# Nanobody replacements against a tyrosine-type recombinase/integrase

The target was a tyrosine-type recombinase/integrase from Alphaproteobacteria, possibly just one domain of it.

Target sequence: MSGIKPLGKHAEKRLSAARIRAISDPGFYGDGHGLYLKVDPSGAKRWIHRIVIQGKRRDIGLGPASLVTLSEAREMALENRKSARAGNDPIAAKRLSKAILSFKETAQQVHDLNKPTWRNEKHGQQWLNTMETYVFPFFGSKQVSSVDSADVMAALTPIWNSHPETARRVKQRIGTVLKYAMAKGWRNDNPADAIT

Starting nanobody, numbered sequentially: QVQLVESGGGLVQPGRSLRLSCAASGYFNPKAWNAWYRQAPGKQRELVASIIGDDRPNYADSVKGRFTISRDNGKNTVYLQMNSLKPEDTAVYYCNVGATPYWGQGTQVTVSS

A model of the two together, with the target as the first chain:
């Protein structure tokens, strides 16, 4: 019963911006494909995506209608439906996306995990200093899952011909961080592998 | 430097089992990450299983319940137990220990009737 709020018997029509502005009665108003506008007793309007994952109905919040347009809500719902059809859990994917670290933060984790194996403190500090000098300015703040081959090329290009040993080491260190990100489940590829 | 040697692959029928081994020479940090990856013909390399530090193992959805990653810190060895093998598991399997920037040669697993 908790999932059976009345969807008015006429809720099959898709929403419009004009109708969204006009709606004032509390309830759920459908737009199709599991997308609903929820109106609270206070009058607050929020987007809800109701989706079936492995036989269970789930409600995913997409944000307030004051910040998320109808078009944006439809895009988010489509993304959730594609993810669910691929066998993924959109709620778990949303949590994982929030937990995915930046490239810089990921590099720090790799450094910390390998610190006990380094021969001396100077070698460990050189590793981080190299990353700070040659890599972090280009993509250190990007989520590690979002770093692509163009980002890696942008970091390597300034030193490729002038400092070839440094470029090789930088590429290897980028590759190590991305390999770790794969082990964390944050991505499924390593764009540094493609650069020779 | 750390060197990695994958072994234990072979040709097996669907439903059978294989156990892959990864022997690491050199210093083995028990808190480092250990992982198995695979690459099927025409596809990109993908994670199969990982152990990071003392965390619980992580598995690709396609192998959950069938594959088990384990490590033996006393022997610097990482294992992948592969049960209920399917033709879709056919790939070259690669391991990882620590912050190694290299891929080894891998070990071929072929599941075919």
């Amino acid at each position: 019963m908790s999932g059976i709020k009345p969807l008015g018997k006429h809720a099959e029509k898709r929403l419009s911006a004009a109708r969204i502005r006009a709606i004032s009665d509390p309830g759920f108003y459908g737009d199709g494909h599991g997308l609903y506008l929820k109106v609270d007793p206070s009058g607050a309007k929020r987007w809800i995506h109701r989706i079936v994952i492995q036989g269970k109905r789930r409600d995913i919040g997409l944000g307030p209608a004051s910040l998320v347009t109808l078009s944006e809500a439809r895009e988010m719902a489509l993304e959730n439906r594609k993810s669910a059809r691929a066998g993924n859990d959109p709620i778990a994917a949303k949590r994982l996306s929030k937990a995915i670290l930046s490239f810089k933060e990921t590099a720090q984790q790799v450094h910390d995990l390998n610190k006990p194996t380094w021969r001396n403190e100077k070698h460990g500090q050189q590793w981080l200093n190299t990353m700070e000098t040659y890599v972090f300015p280009f993509f250190g703040s990007k989520q590690v899952s979002s770093v692509d081959s163009a980002d890696v090329m942008a970091a390597l290009t300034p030193i490729w011909n002038s400092h070839p040993e440094t470029a090789r080491r930088v590429k290897q260190r980028i590759g190590t961080v991305l390999k770790y990100a794969m082990a964390k489940g944050w991505r499924n590829d390593n764009p540094a592998d493609a650069i020779t | 430097q750390v060197q990695l040697v994958e072994s234990g692959g072979g040709l097996v029928q669907p439903g059978r089992s294989l156990r892959l081994s990864c022997a690491a020479s050199g210093y083995f940090n028990p808190k480092a990450w250990n992982a198995w990856y695979r690459q099927a013909p025409g596809k990109q390399r993908e994670l199969v299983a990982s152990i990071i530090g003392d965390d619980r193992p992580n598995y690709a959805d396609s192998v959950k319940g069938r594959f088990t990653i384990s490590r033996d810190n006393g022997k610097n060895t990482v294992y992948l137990q592969m049960n209920s093998l399917k033709p879709e598991d056919t790939a070259v399997y690669y391991c990882n220990v620590g912050a190694t920037p290299y891929w080894g040669q891998g070990t071929q697993v072929t599941v075919s009737s």

All structures and binding outcomes here were computed, not measured.

## Mutant 1

The binder received Asn29→Asp and Trp33→Tyr in CDR1, and Asn58→Tyr in CDR2. Asn29 had hydrogen-bonded to the target's Leu113 backbone, Trp33 had rested against Val110, Thr176, Lys179 and Tyr180, and Asn58 had grazed Ala183 through Gly185.

Predicted binding was severely impaired, so the starting design remained the reference. No reliable complex emerged. Shrinking the indole may have uncovered a largely nonpolar helical surface, but no replacement was isolated.

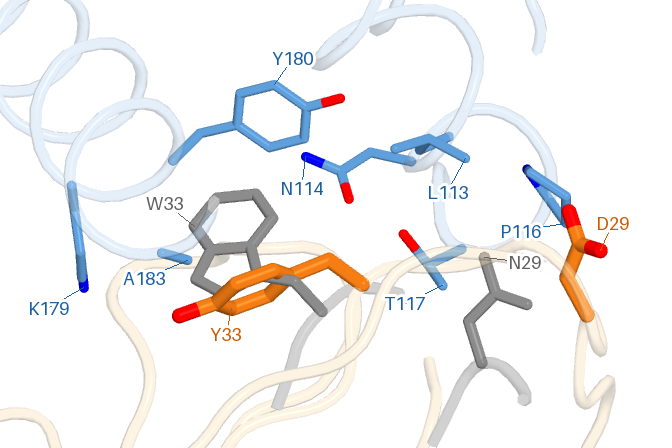
Trp33→Tyr and Asn29→Asp near target Leu113, Lys179 and Tyr180, with old side chains gray, new ones orange and target residues blue. Throughout, dashed lines are the polar contacts of just the one model drawn; the description keeps to bonds found in a majority of the models.

## Mutant 2

Tyr27→Asp in CDR1 came with Pro101→Glu in CDR3. Tyr27 had only brushed target Thr117, and Pro101 had brushed Gln172 and Thr176.

The pair made the nanobody a better predicted binder, and this became the reference. Asp27 formed a salt bridge with target Arg119. Glu101 lay against Gln172 and Thr176, hydrogen-bonding to Trp127 and, through its backbone, to Gln172. These polar gains plausibly outweighed the packing lost by binder Trp33 on Val110 and Trp103 on Asp193.

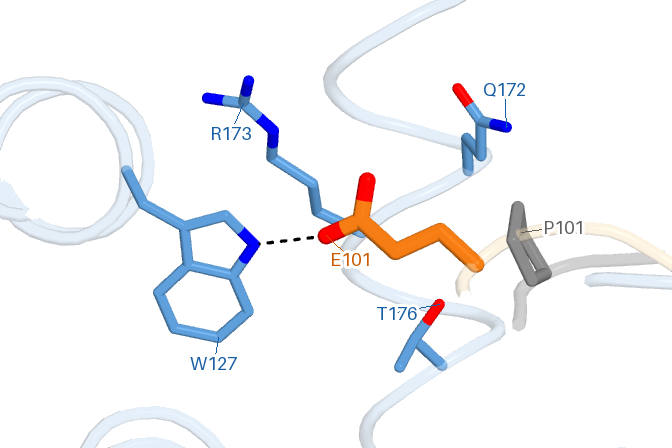
Pro101→Glu with target Trp127, Gln172, Arg173 and Thr176.

## Mutant 3

Asn96→Arg replaced a CDR3 residue that both touched and hydrogen-bonded to target Lys179.

With arginine there, the complex was expected to be far less stable, and the reference stood. The binder could not be placed reliably. A long, positive side chain probably crowded and repelled the lysine.

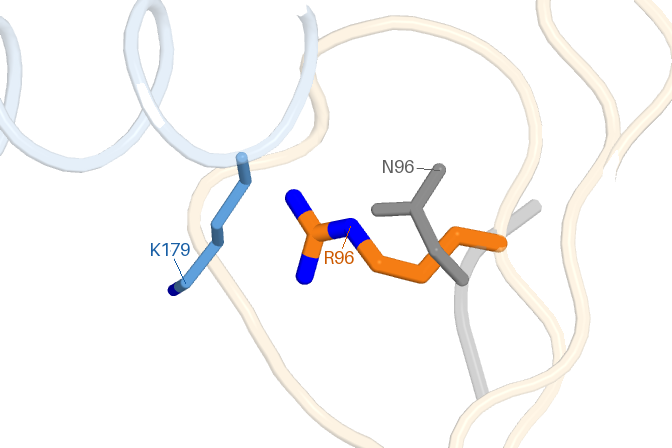
Asn96→Arg beside target Lys179.

## Mutant 4

This combined Trp33→Phe with Ser50→Thr and Asp55→Ser in CDR2. Trp33 had covered target Thr176, Lys179, Tyr180 and Ala183. Ser50 had sat against Ala183, hydrogen-bonded to its backbone, while Asp55 had skimmed Lys184.

Next to the reference, the mutant was predicted to bind much worse and was dropped. Its placement was uncertain. A smaller ring at 33 or an extra methyl at 50 could each have spoiled a close fit.

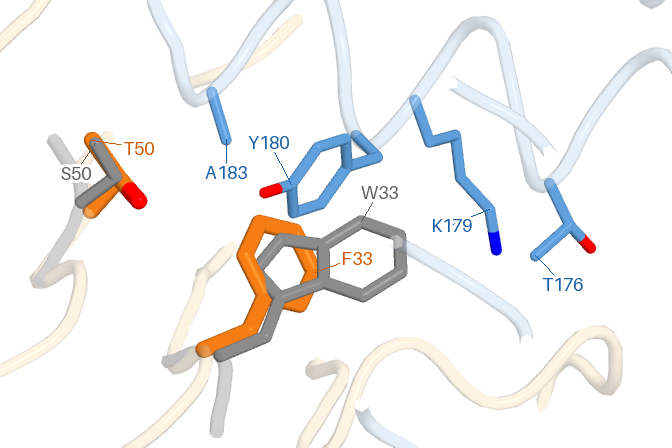
Trp33→Phe and Ser50→Thr with target Thr176, Lys179, Tyr180 and Ala183.

## Mutant 5

Asn96→Ser shortened the binder side chain that hydrogen-bonded to target Lys179.

The mutant bound about as well in the prediction, leaving the reference unchanged. Ser96 hardly reached the lysine, and binder Leu47 lost its packing against Met182. The hydrogen bond thus seemed dispensable, suggesting that arginine's problem had been its bulk or charge.

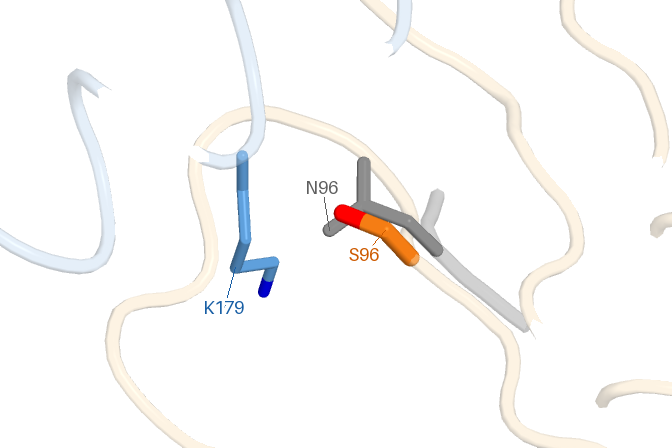
Asn96→Ser beside target Lys179.

## Mutant 6

Phe28→Tyr and Ala32→Met both lay in CDR1. Phe28 had made glancing contact with target Thr117, and Ala32 had nestled against Leu113.

Modelled binding was greatly impaired, and neither replacement was kept. Tyr28 found no lasting partner, and Met32 met Thr117 instead of Leu113. Binder Trp33 lost Thr176, and Glu101 lost its bond to Trp127. Methionine may have been too long for alanine's space, though it was not tested alone.

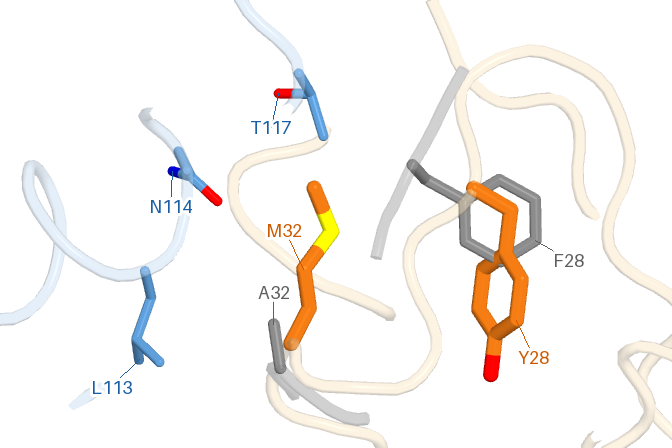
Ala32→Met and Phe28→Tyr with target Leu113, Asn114 and Thr117.

## Mutant 7

Tyr102→Leu replaced a CDR3 aromatic that only grazed target Lys179.

Leucine made the nanobody a worse predicted binder, so tyrosine stayed. Leu102 had no persistent target contact. Binder Asn29 gained packing against Thr117, while Glu101 lost it against Thr176. The direct contacts explained little, but tyrosine may have helped hold the loop in shape.

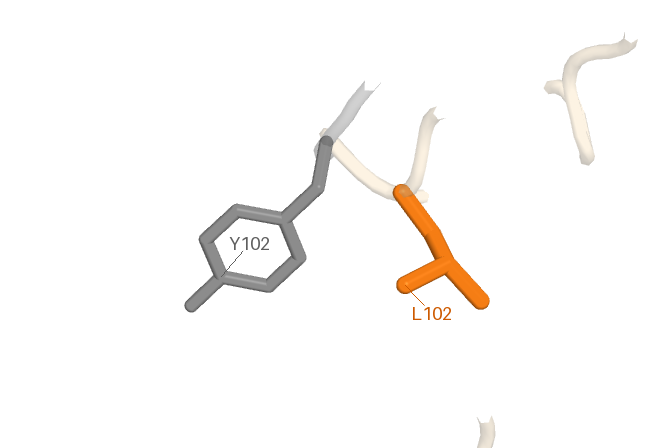
Tyr102→Leu, with the old binder laid onto the new pose and no target residue near enough to draw.

## Mutant 8

The replacements were Asn29→Leu, Glu101→Gly and Tyr102→Ile. Asn29 and Tyr102 had lightly touched target Thr117 and Lys179, respectively, whereas Glu101 had engaged Trp127, Gln172 and Thr176.

The computed complex was less stable, and the reference held. None of the new residues kept a steady contact, and the binder shifted. Its Trp33 gained Leu113, but Asp27 lost Arg119, and framework Tyr37 lost its Lys179 backbone bond and Met182 contact. Removing the glutamate probably contributed, though replacing Tyr102 alone had already hurt.

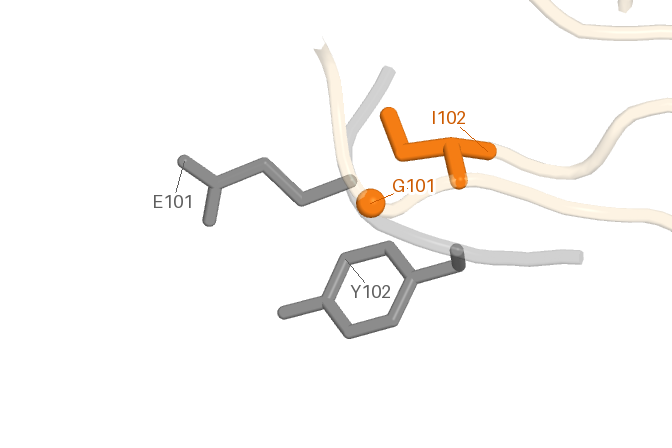
Glu101→Gly and Tyr102→Ile, with the old binder laid onto the new pose and no target residue near enough to draw.

## Mutant 9

Ala99→Val enlarged a CDR3 residue whose backbone hydrogen-bonded to target Asn114.

Compared with the reference, this mutant was predicted to bind better, and it took over. In place of the hydrogen bond, Val99 fitted against Val110, Leu113 and Asn114. Its two extra methyl groups likely filled spare room along the helix's hydrophobic face.

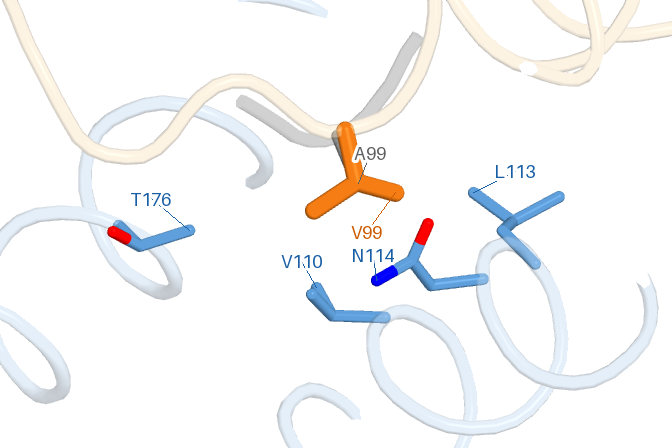
Ala99→Val with target Val110, Leu113, Asn114 and Thr176.

## Mutant 10

Ser50→Val was paired with Val99→Tyr. Ser50 had bonded to the target's Ala183 backbone, and Val99 had contacted Val110, Leu113 and Asn114.

The mutant bound far worse in the model and was set aside. No trustworthy arrangement was found. Valine lacks serine's hydrogen-bonding hydroxyl, and tyrosine may have overfilled the space at 99. Either could have been responsible.

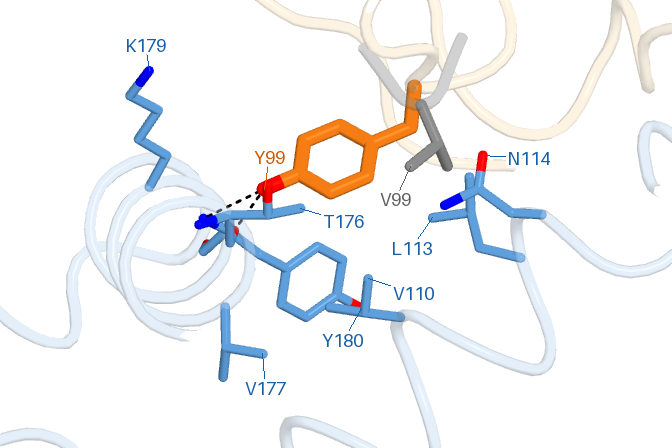
Val99→Tyr with target residues including Val110, Leu113, Asn114 and Tyr180.

## Mutant 11

Ala32→Val and Ser50→Arg enlarged two small binder residues, which had lain against target Leu113 and Ala183, respectively.

Predicted binding was badly impaired, and the reference stayed. With no dependable complex to inspect, crowding at one or both sites was only a reasonable guess.

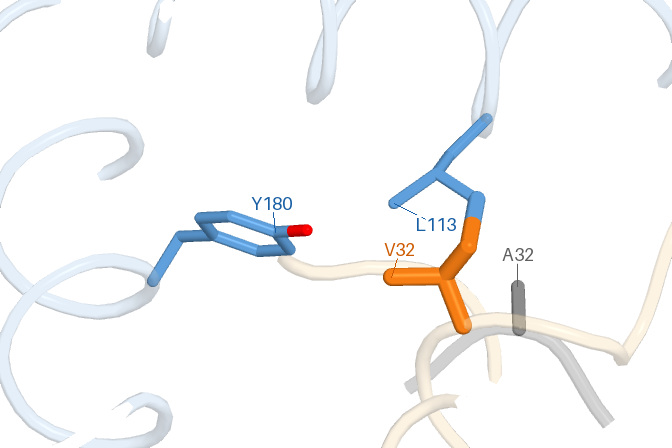
Ala32→Val with target Leu113 and Tyr180.

## Mutant 12

Phe28→Leu, Asn29→Gln and Asp55→Glu came together. Phe28 had brushed target Thr117, and Asn29 had brushed Leu113 and Thr117. In the current reference, Asp55 formed a salt bridge with Lys184.

These replacements gave a better predicted binder, which became the reference. Leu28 remained marginal, Gln29 settled against Pro116 and Thr117, and Glu55 kept the salt bridge. Binder Asp27 lost its bridge to Arg119, and Tyr102 lost a backbone bond to Lys179. Glutamine's longer reach was a plausible source of the gain, but it was not isolated.

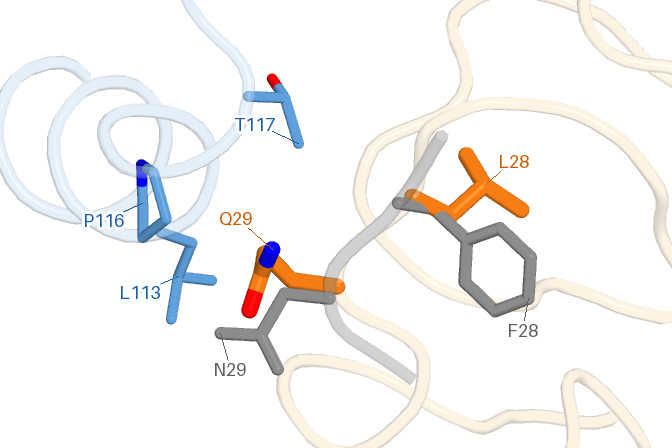
Asn29→Gln and Phe28→Leu with target Leu113, Pro116 and Thr117.

## Mutant 13

Ser50→Asn accompanied Tyr102→Val. Ser50 had hydrogen-bonded to the target's Ala183 backbone, while Tyr102 had skimmed Gln172 and Lys179.

With both in place, the complex was expected to be much less stable, so neither was kept. The binding geometry was unresolved. Asparagine can donate a hydrogen bond but may have needed too much room, and losing tyrosine may again have unsettled CDR3.

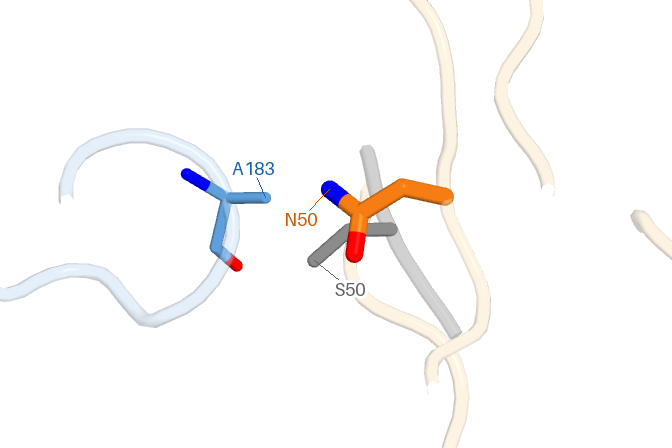
Ser50→Asn beside target Ala183.

## Mutant 14

Ala32→Trp and Trp33→Ile moved the large ring one position along CDR1. Ala32 had touched target Leu113, and Trp33 had spanned Thr176, Lys179, Tyr180 and Ala183.

Against the reference, this mutant was predicted to bind far worse and was discarded. Trp32 reached Leu113 and Asn114, but Ile33 retained only Tyr180 and Ala183. Binder Gln29, Tyr37 and Leu47 lost packing against Pro116, Lys179 and Met182, respectively. The relocated ring apparently could not make up for the original.

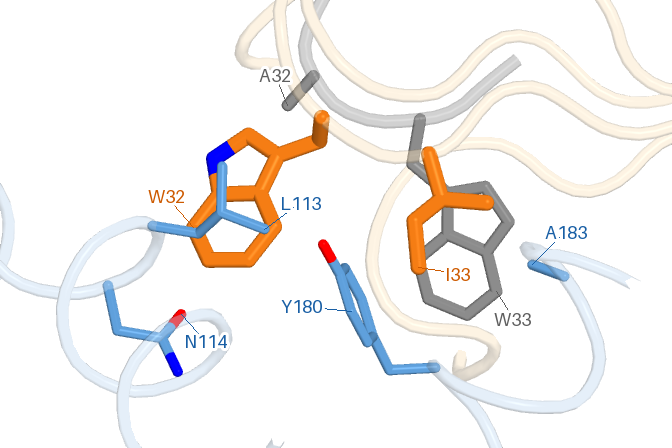
Trp33→Ile and Ala32→Trp with target Leu113, Asn114, Tyr180 and Ala183, the old binder laid onto the new pose.

## Mutant 15

Ser50→Arg and Asn96→Asp put charges on binder residues that had hydrogen-bonded to the target's Ala183 backbone and Lys179, respectively.

The mutant bound much worse in the prediction, and the reference remained. Arg50 bonded to the Ala183 and Lys184 backbones, and Asp96 formed a salt bridge with Lys179, but the binder shifted. Its Tyr37 traded the Lys179 backbone for that of Ala183, Trp33 gained Val110, and Gln44 bonded to Asn188, while Gln29 lost Pro116 and Thr117. The new bonds may have come at the expense of the overall fit.

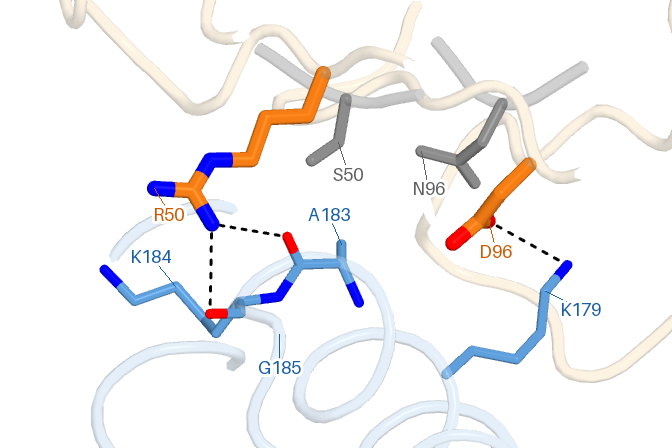
Ser50→Arg and Asn96→Asp with target Lys179, Ala183, Lys184 and Gly185.

## What the target wanted

Mutant 12 was the best design, with a confidently modelled interface and far better predicted binding than the start. It carried Tyr27→Asp, Phe28→Leu, Asn29→Gln, Asp55→Glu, Ala99→Val and Pro101→Glu.

Final sequence: QVQLVESGGGLVQPGRSLRLSCAASGDLQPKAWNAWYRQAPGKQRELVASIIGDERPNYADSVKGRFTISRDNGKNTVYLQMNSLKPEDTAVYYCNVGVTEYWGQGTQVTVSS

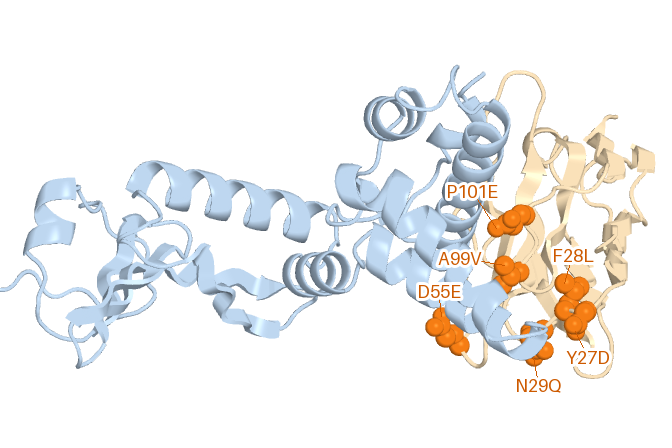
The final complex, with the target pale blue, the binder pale orange and side chains that differ from the start as orange spheres.

The predictions favored covering the target helix from Thr176 to Lys184 with binder Trp33, Tyr37, Leu47 and Ile52, with Ser50 bonded to the Ala183 backbone. Target Lys179 was a hub, contacted by Trp33, Tyr37, Asn96, Thr100 and Trp103.

Around that core, they favored a compact hydrophobic residue at binder position 99, with valine beating alanine against target Leu113 and Asn114. The best design also placed Glu101 by target Trp127 and Gln172, Glu55 by Lys184, and Gln29 against Pro116 and Thr117, although none was introduced alone. Position 96 suited a small, neutral polar residue.

The clearest things to avoid were arginine at 96 and leucine in place of Tyr102. Every mutant that enlarged Ala32 or Ser50, or replaced Trp33, also had far worse predicted binding, though always alongside other replacements.